# Stepwise redesign of a minibinder against an LpdD-like domain

The target was an LpdD-like chaperone-like domain-containing protein from Selenomonadales.

Target sequence: MLSTKITVGSQPYEITAAVTLCGKDVVVAIGGGQAPHVGAAALALPRMSLKNNGVISATASVLCVTGHKEDVITRDAALRMASKLNTTVLVSVGLHLDNATPEDIKRLQANFERLVDKIETWLIKNRG

Starting binder sequence: DRERRERLDRAKDEFIDEIRRRFRIDREGILAYHADDDGFIFAAFFFDSRGRLRPSALARFDARGRVLDEYFYRVN

All structures and binding effects described here were computed, not measured, and whether any of these designs binds in reality is unknown.

1. The first design carried A32Y + Y33L, two neighboring edits in the binder's first strand. Annotation for the binder: the pair was predicted to make it bind the target far worse, and the working design stayed as it was. Before the edits, A32 made only slight contact with target residues V62 and L63. Y33 did much more: it shared a backbone-to-backbone hydrogen bond with V62, packed against V62, D71 and R75, and hydrogen-bonded to D71 and R75. The edited complex had no reliable modelled placement, so its new contacts could not be read. Leucine has no hydroxyl group, which probably cost the polar contacts of Y33, but the share of A32Y is unknown.

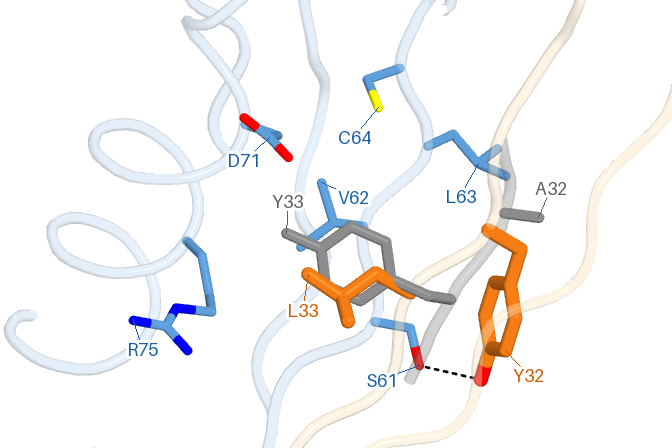
Close-up of Y33L and A32Y with target residues S61, V62, L63, C64, D71 and R75; the old side chains are gray, the new ones orange and the target's residues blue. Throughout, dashed lines are the polar contacts of just the one model drawn; the text counts only contacts that most of the models share.

2. The second design combined L31T + H34F, again in the first strand. Introducing the two edits was predicted to lower binding to the target by a large margin, and they were not carried forward. In the working design, L31 packed on C64 of the target and paired with it through a backbone-to-backbone hydrogen bond. H34 packed on T59 and A60, and its side chain hydrogen-bonded to S61 and to the backbone of A60. No trustworthy pose was obtained for the edited binder. A likely reason is that threonine offers less hydrophobic surface than leucine, while phenylalanine cannot make the hydrogen bonds of histidine. The two effects could not be separated.

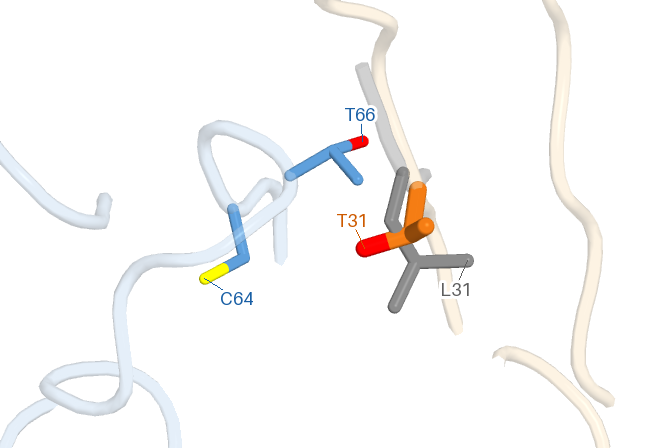
Close-up of L31T with target residues C64 and T66.

3. The third design joined L31N in the first strand to F46W in the second. Introduced into the binder, L31N + F46W gave a predicted affinity that was severely compromised, and the working design was kept. L31 held the same packing and backbone pairing with C64 described above, and F46 packed on T66 of the target. The model could not place the edited binder with confidence, so the fate of these contacts is unknown. Asparagine is polar where leucine was hydrophobic, which may have weakened the packing on C64. Tryptophan is bulkier than phenylalanine, and its part in the loss remains open.

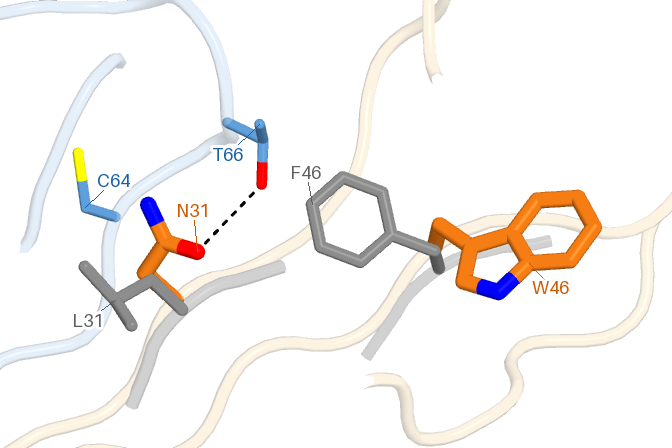
Close-up of L31N and F46W with target residues C64 and T66.

4. The fourth design paired R5K in the first helix with A32Q in the first strand. When R5K + A32Q was modeled, the complex with the target was predicted to be destabilized, plainly though less drastically than in the designs before it. The working design did not change. Neither original residue was heavily engaged: R5 lay at the edge of target residues R75 and D76, and A32 made light contact with V62 and L63. The edited complex again lacked a dependable pose. Lysine keeps the positive charge of arginine, so the larger, polar glutamine in place of a small alanine may have been the more disruptive change, but this pair cannot settle the point.

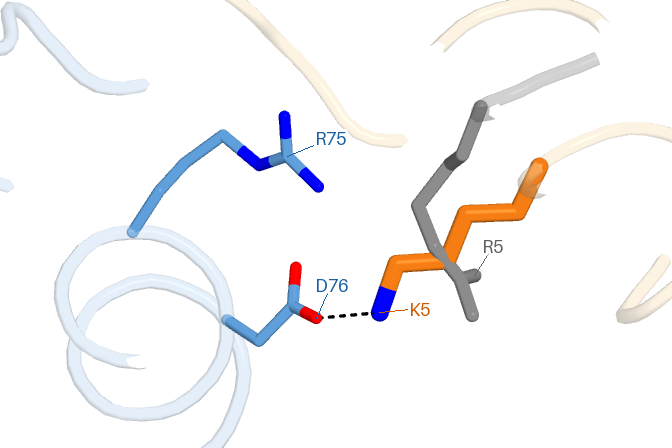
Close-up of R5K with target residues R75 and D76.

5. The fifth design combined G29H, in the loop before the first strand, with A35Y within that strand. Our calculations indicated that G29H + A35Y was roughly neutral toward complex formation with the target, and the working design was retained. G29 had made backbone hydrogen bonds to T66, whereas H29 only grazed C64 and V65. At position 35 the backbone pairing with A60 survived, and Y35 added packing on R75 and L79 of the target and a backbone hydrogen bond to T59. Nearby, the binder's D37 lost its salt bridge with R47, while D38 gained one. The new contacts of the large aromatic ring may have offset the loss at G29.

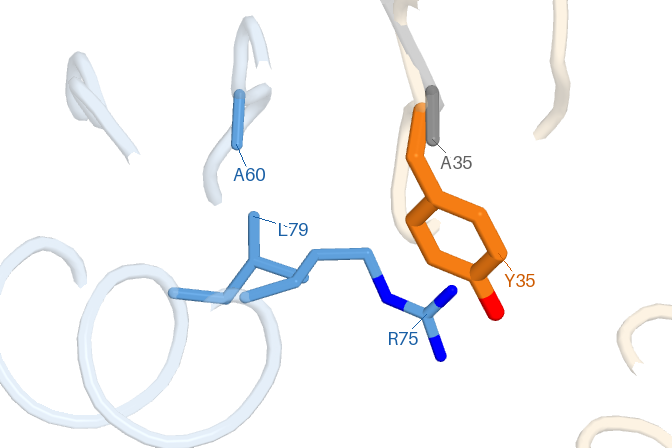
Close-up of A35Y with target residues A60, R75 and L79.

6. The sixth design carried E28R, in the loop before the first strand, and F46E in the second strand. Given E28R + F46E, the model would expect binding that was greatly diminished, so neither edit was kept. E28 had packed on V65 of the target and hydrogen-bonded to H68, and F46 had packed on T66. No confident arrangement of the edited complex emerged. The first edit reversed a charge and the second put a charge in place of a hydrophobic ring; either could plausibly have harmed the interface, and the result does not say which did.

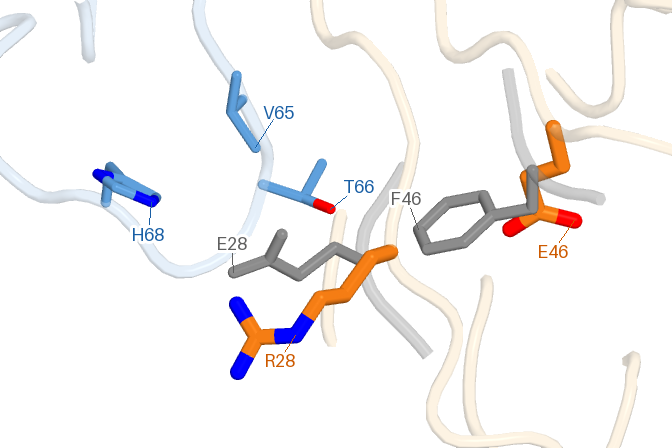
Close-up of E28R and F46E with target residues V65, T66 and H68.

7. The seventh design joined I41L in the second strand to R64E in a loop. Annotation for the binder: I41L + R64E was predicted to make it bind the target far better, and this became the working design. Neither position had a steady contact with the target before or after the edits. Elsewhere, E28 now packed on and hydrogen-bonded to T66, and the backbone of A35 hydrogen-bonded to R75. In exchange, D9 lost a salt bridge with R75, R20 lost a hydrogen bond to T66, and K12 was no longer close to the like-charged R75. These shifts do not clearly account for so large a gain, and the pair leaves its source unassigned.

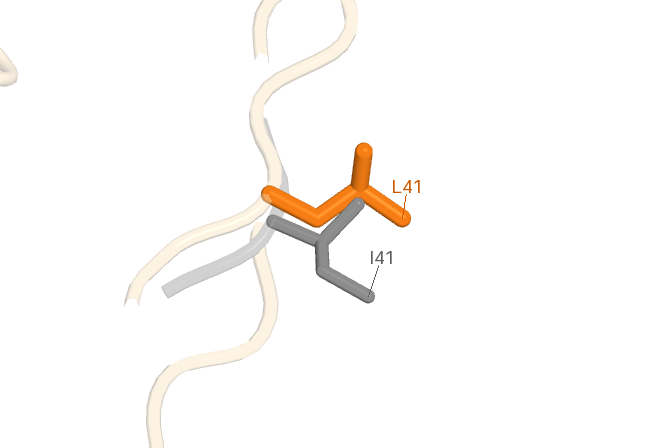
Close-up of I41L, with no target residue close enough to be drawn.

8. The eighth design held a single edit, I30M, at the start of the first strand. Introducing I30M was predicted to lower binding to the target sharply, and the working design was left alone. I30 had lightly touched L63, C64 and T66 of the target; M30 kept slight contact with C64 and T66 only. E28 lost its contacts with T66, and A35 its backbone hydrogen bond to R75, although D9 and R20 regained theirs with R75 and T66. Both side chains are hydrophobic, so the difference may lie in shape, methionine being longer and unbranched. The contacts alone do not explain the size of the loss.

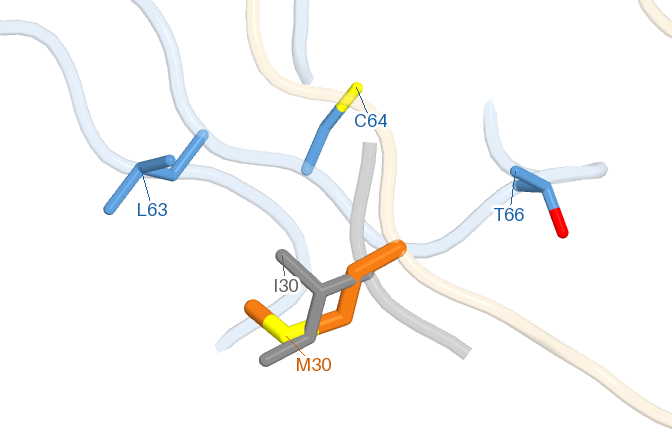
Close-up of I30M with target residues L63, C64 and T66.

9. The ninth design carried R4Y + D9N, both in the first helix. Introduced into the binder, the pair gave a predicted affinity that was improved, and it was carried forward. R4 had sat near the target's K51, positive beside positive, and D9 near the target's D71, negative beside negative. Y4 instead lightly touched R75, and N9 lightly touched V72. R20 regained its hydrogen bond to T66, while E28 lost its contacts there. Removing two like-charge clashes is a reasonable explanation, though the edits were not tested apart.

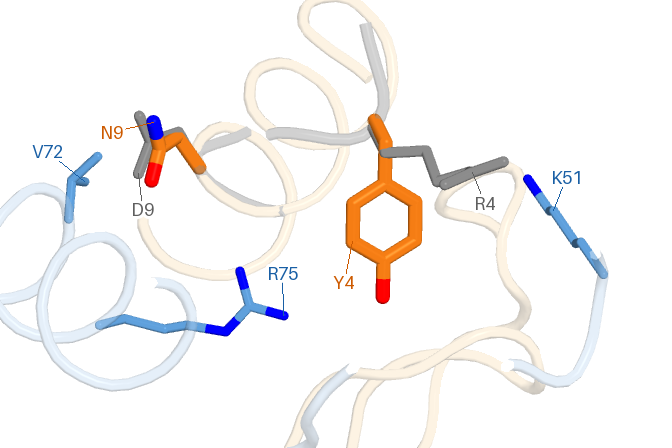
Close-up of D9N and R4Y with target residues K51, V72 and R75.

10. The tenth design held one edit, E70A, in the fourth strand. When E70A was modeled, the complex with the target was predicted to be stabilized, and the edit joined the working design. Neither E70 nor A70 had a steady contact with the target. Within the interface, L8 began to pack on R75, and E28 again packed on and hydrogen-bonded to T66, while R20 lost its hydrogen bond to that residue. How a change away from the interface brought this about is not evident from the contacts.

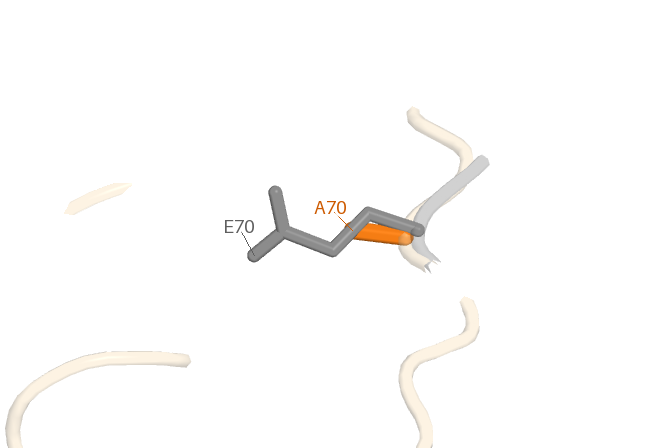
Close-up of E70A, with no target residue close enough to be drawn.

11. The eleventh design combined E28Q in the loop with I30A at the start of the first strand. Our calculations indicated that E28Q + I30A strongly disfavored complex formation with the target, and the working design was unchanged. E28 had been in contact with T66; Q28 instead packed on V65 and hydrogen-bonded to H68. A30 kept light contact with C64 and T66 but lost that with L63, and F46 no longer packed on T66. Alanine's smaller side chain probably left less hydrophobic contact, and glutamine removed a negative charge, but their shares cannot be divided.

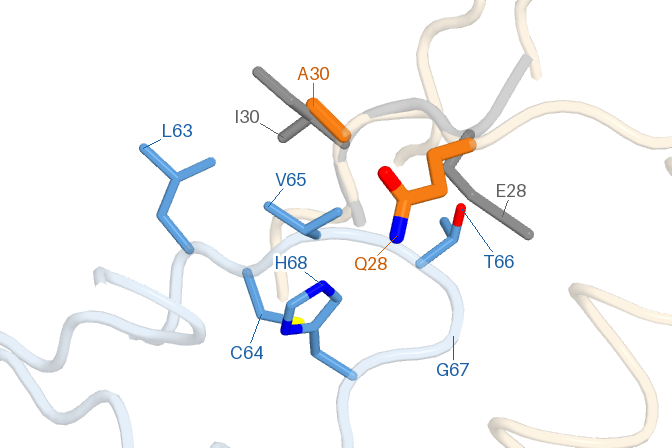
Close-up of E28Q and I30A with target residues L63, C64, V65, T66, G67 and H68.

12. The twelfth design carried R5S in the first helix and E28G in the loop. Given R5S + E28G, the model would expect binding that was much diminished, and the working design stood. By this stage R5 packed on V72 of the target and formed a salt bridge with D76; S5 had no steady contact. G28 kept only a faint touch on T66 in place of the packing and hydrogen bond of E28. The helix also lost packing by L8 on R75 and by K12 on D71. Both new residues are small and uncharged, which fits the loss of contacts, though not its division between them.

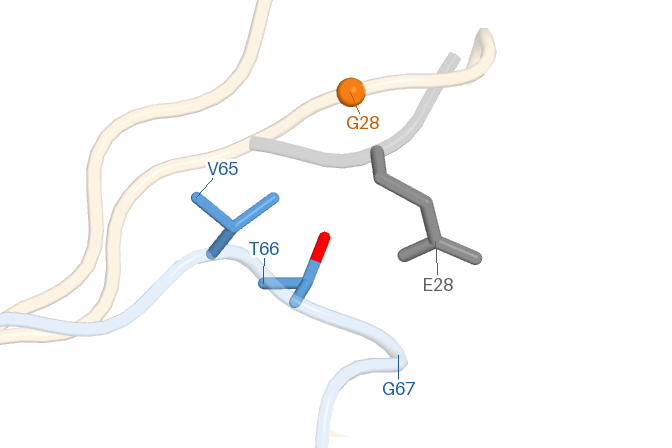
Close-up of E28G with target residues V65, T66 and G67.

13. The thirteenth design paired R5T in the first helix with D36R in the first strand. Annotation for the binder: R5T + D36R was predicted to make it bind the target far worse, and neither edit was adopted. T5 still packed on V72 but lost the salt bridge with D76. D36 had formed a salt bridge with the target's R47 and a hydrogen bond to T59, whereas R36 only brushed T59. Placing a positive charge where a negative one had faced R47 probably contributed, alongside the charge lost at position 5.

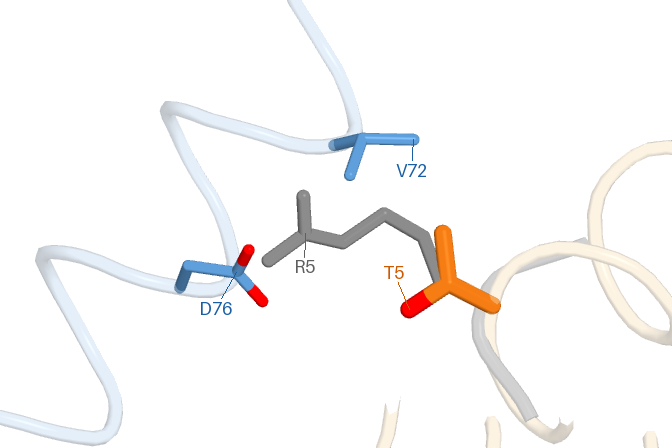
Close-up of R5T with target residues V72 and D76.

14. The fourteenth design held the single edit I16H, in the first helix. Introducing I16H was predicted to lower binding to the target greatly, and the working design was kept. I16 had made slight contact with T66, and H16 packed on that residue more fully. E28, however, moved its contacts from T66 to V65 and H68. More contact at the edited position thus did not bring better predicted binding; the polarity of histidine in place of a hydrophobic side chain may have been the cost.

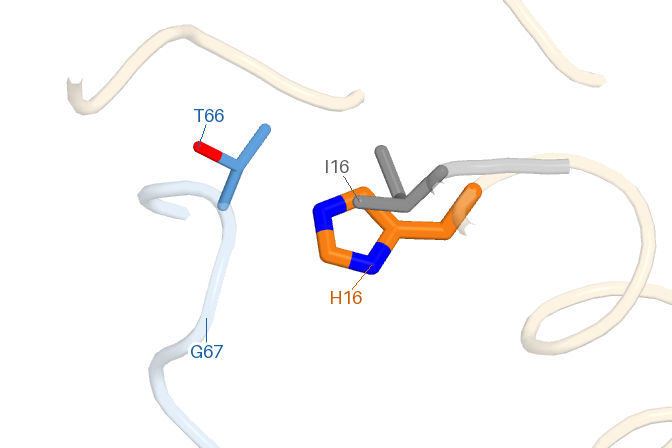
Close-up of I16H with target residues T66 and G67.

15. The fifteenth design joined D13F in the first helix to E28W in the loop. Introduced into the binder, D13F + E28W gave a predicted affinity that was heavily compromised, and the working design did not change. Position 13 had no steady contact with the target before or after. At position 28, the packing and hydrogen bond to T66 gave way to a light touch. Tryptophan is bulky and lacks the charge of glutamate, which may explain the poorer fit, but an effect of D13F cannot be excluded.

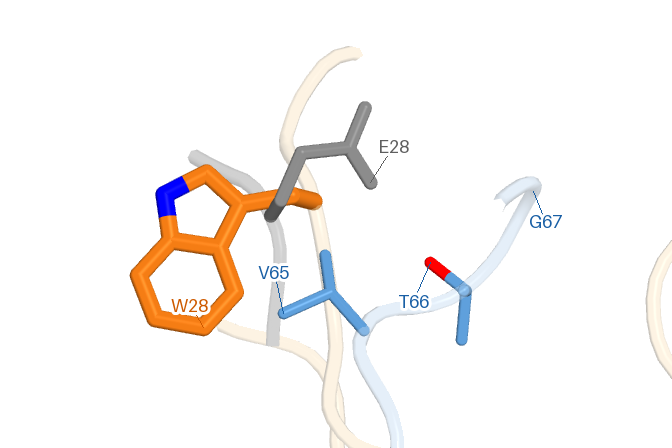
Close-up of E28W with target residues V65, T66 and G67.

16. The sixteenth design held A32P alone, in the first strand. When A32P was modeled, the complex with the target was predicted to be strongly destabilized, and the edit was dropped. A32 made only light contact with V62 and L63, but it lies between L31 and Y33, which both pair with the target through their backbones. No reliable pose was found for the edited complex. Proline's rigid ring suits a strand poorly and may have disturbed that pairing.

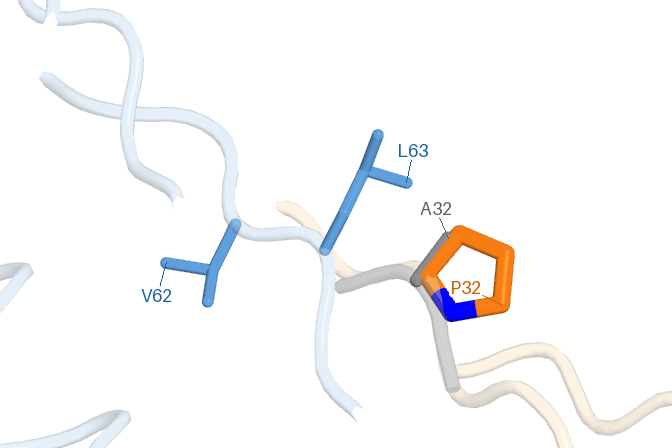
Close-up of A32P with target residues V62 and L63.

17. The seventeenth design combined L31M + A32S, adjacent edits in the first strand. Our calculations indicated that the pair strongly disfavored complex formation with the target, so the working design remained in place. M31 kept both the packing on C64 and the backbone pairing with it, and S32 touched V62 and L63 as lightly as alanine had. E28 moved from T66 to V65 and H68, and I16 packed more fully on T66. With the direct contacts preserved, the reason for so large a loss is unclear.

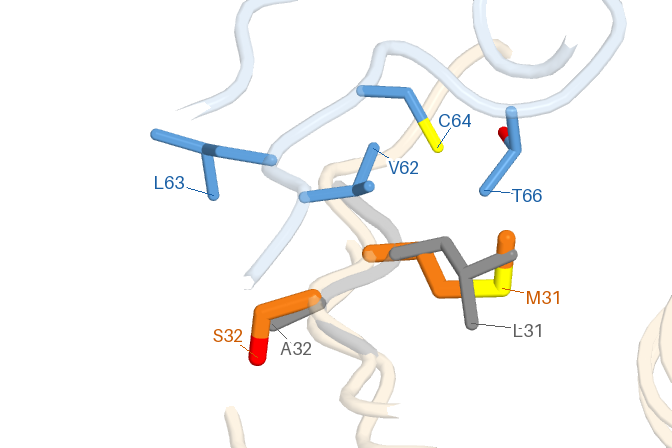
Close-up of L31M and A32S with target residues V62, L63, C64 and T66.

18. The eighteenth design held one edit, E28D, in the loop before the first strand. Given E28D, the model would expect binding that was essentially unaltered, and the working design was not replaced. D28 packed on T66 and hydrogen-bonded to it just as E28 had; the only recorded loss was the packing of L8 on R75. Aspartate is shorter than glutamate but carries the same negative charge, which probably explains why it was tolerated.

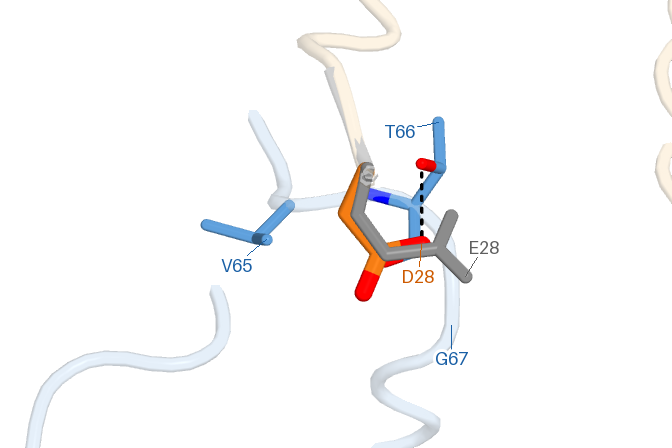
Close-up of E28D with target residues V65, T66 and G67.

The best design overall was therefore the one reached with E70A, which carried I41L, R64E, R4Y, D9N and E70A together. It was predicted to bind far better than the starting design.

Final binder sequence: DREYRERLNRAKDEFIDEIRRRFRIDREGILAYHADDDGFLFAAFFFDSRGRLRPSALARFDAEGRVLDAYFYRVN

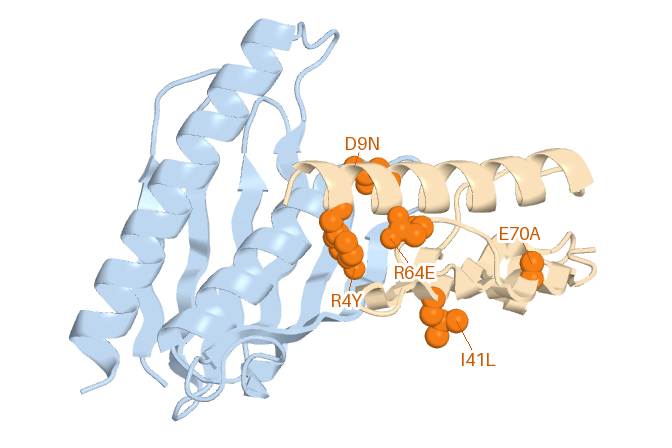
The whole final complex, with the target in pale blue, the binder in pale orange and the side chains that differ from the start shown as orange spheres.

Taken together, the predictions favor a binder whose first strand pairs closely with target residues 59 to 64. L31, Y33 and H34 carried much of that contact. Position 31 appeared to want leucine, since threonine, asparagine and even methionine accompanied large losses, though always beside a second edit. Y33 and H34 combined packing with hydrogen bonds, and the one replacement tried at each, also in a pair, fared badly. Position 32 favored a small residue: proline failed alone, while tyrosine, glutamine and serine failed only in company. Position 30 favored isoleucine over methionine, and probably over alanine.

Around this strand, charge mattered. An acidic residue at position 28 was favored, as aspartate matched glutamate while arginine, glutamine, glycine and tryptophan all appeared in losing pairs. An acidic residue at position 36 suited the target's R47, and an arginine at position 5 suited D76, although the evidence for both came from paired edits. Hydrophobic side chains were favored at position 16 and, less certainly, at position 46. Positions 29 and 35 were more forgiving, at least when changed together.

The predictions advise against placing like charges near the target's K51 and D71, against proline in the pairing strand, and against judging an edit by its local contacts alone. Some of the gains came from positions that never touched the target, and their cause remains unexplained.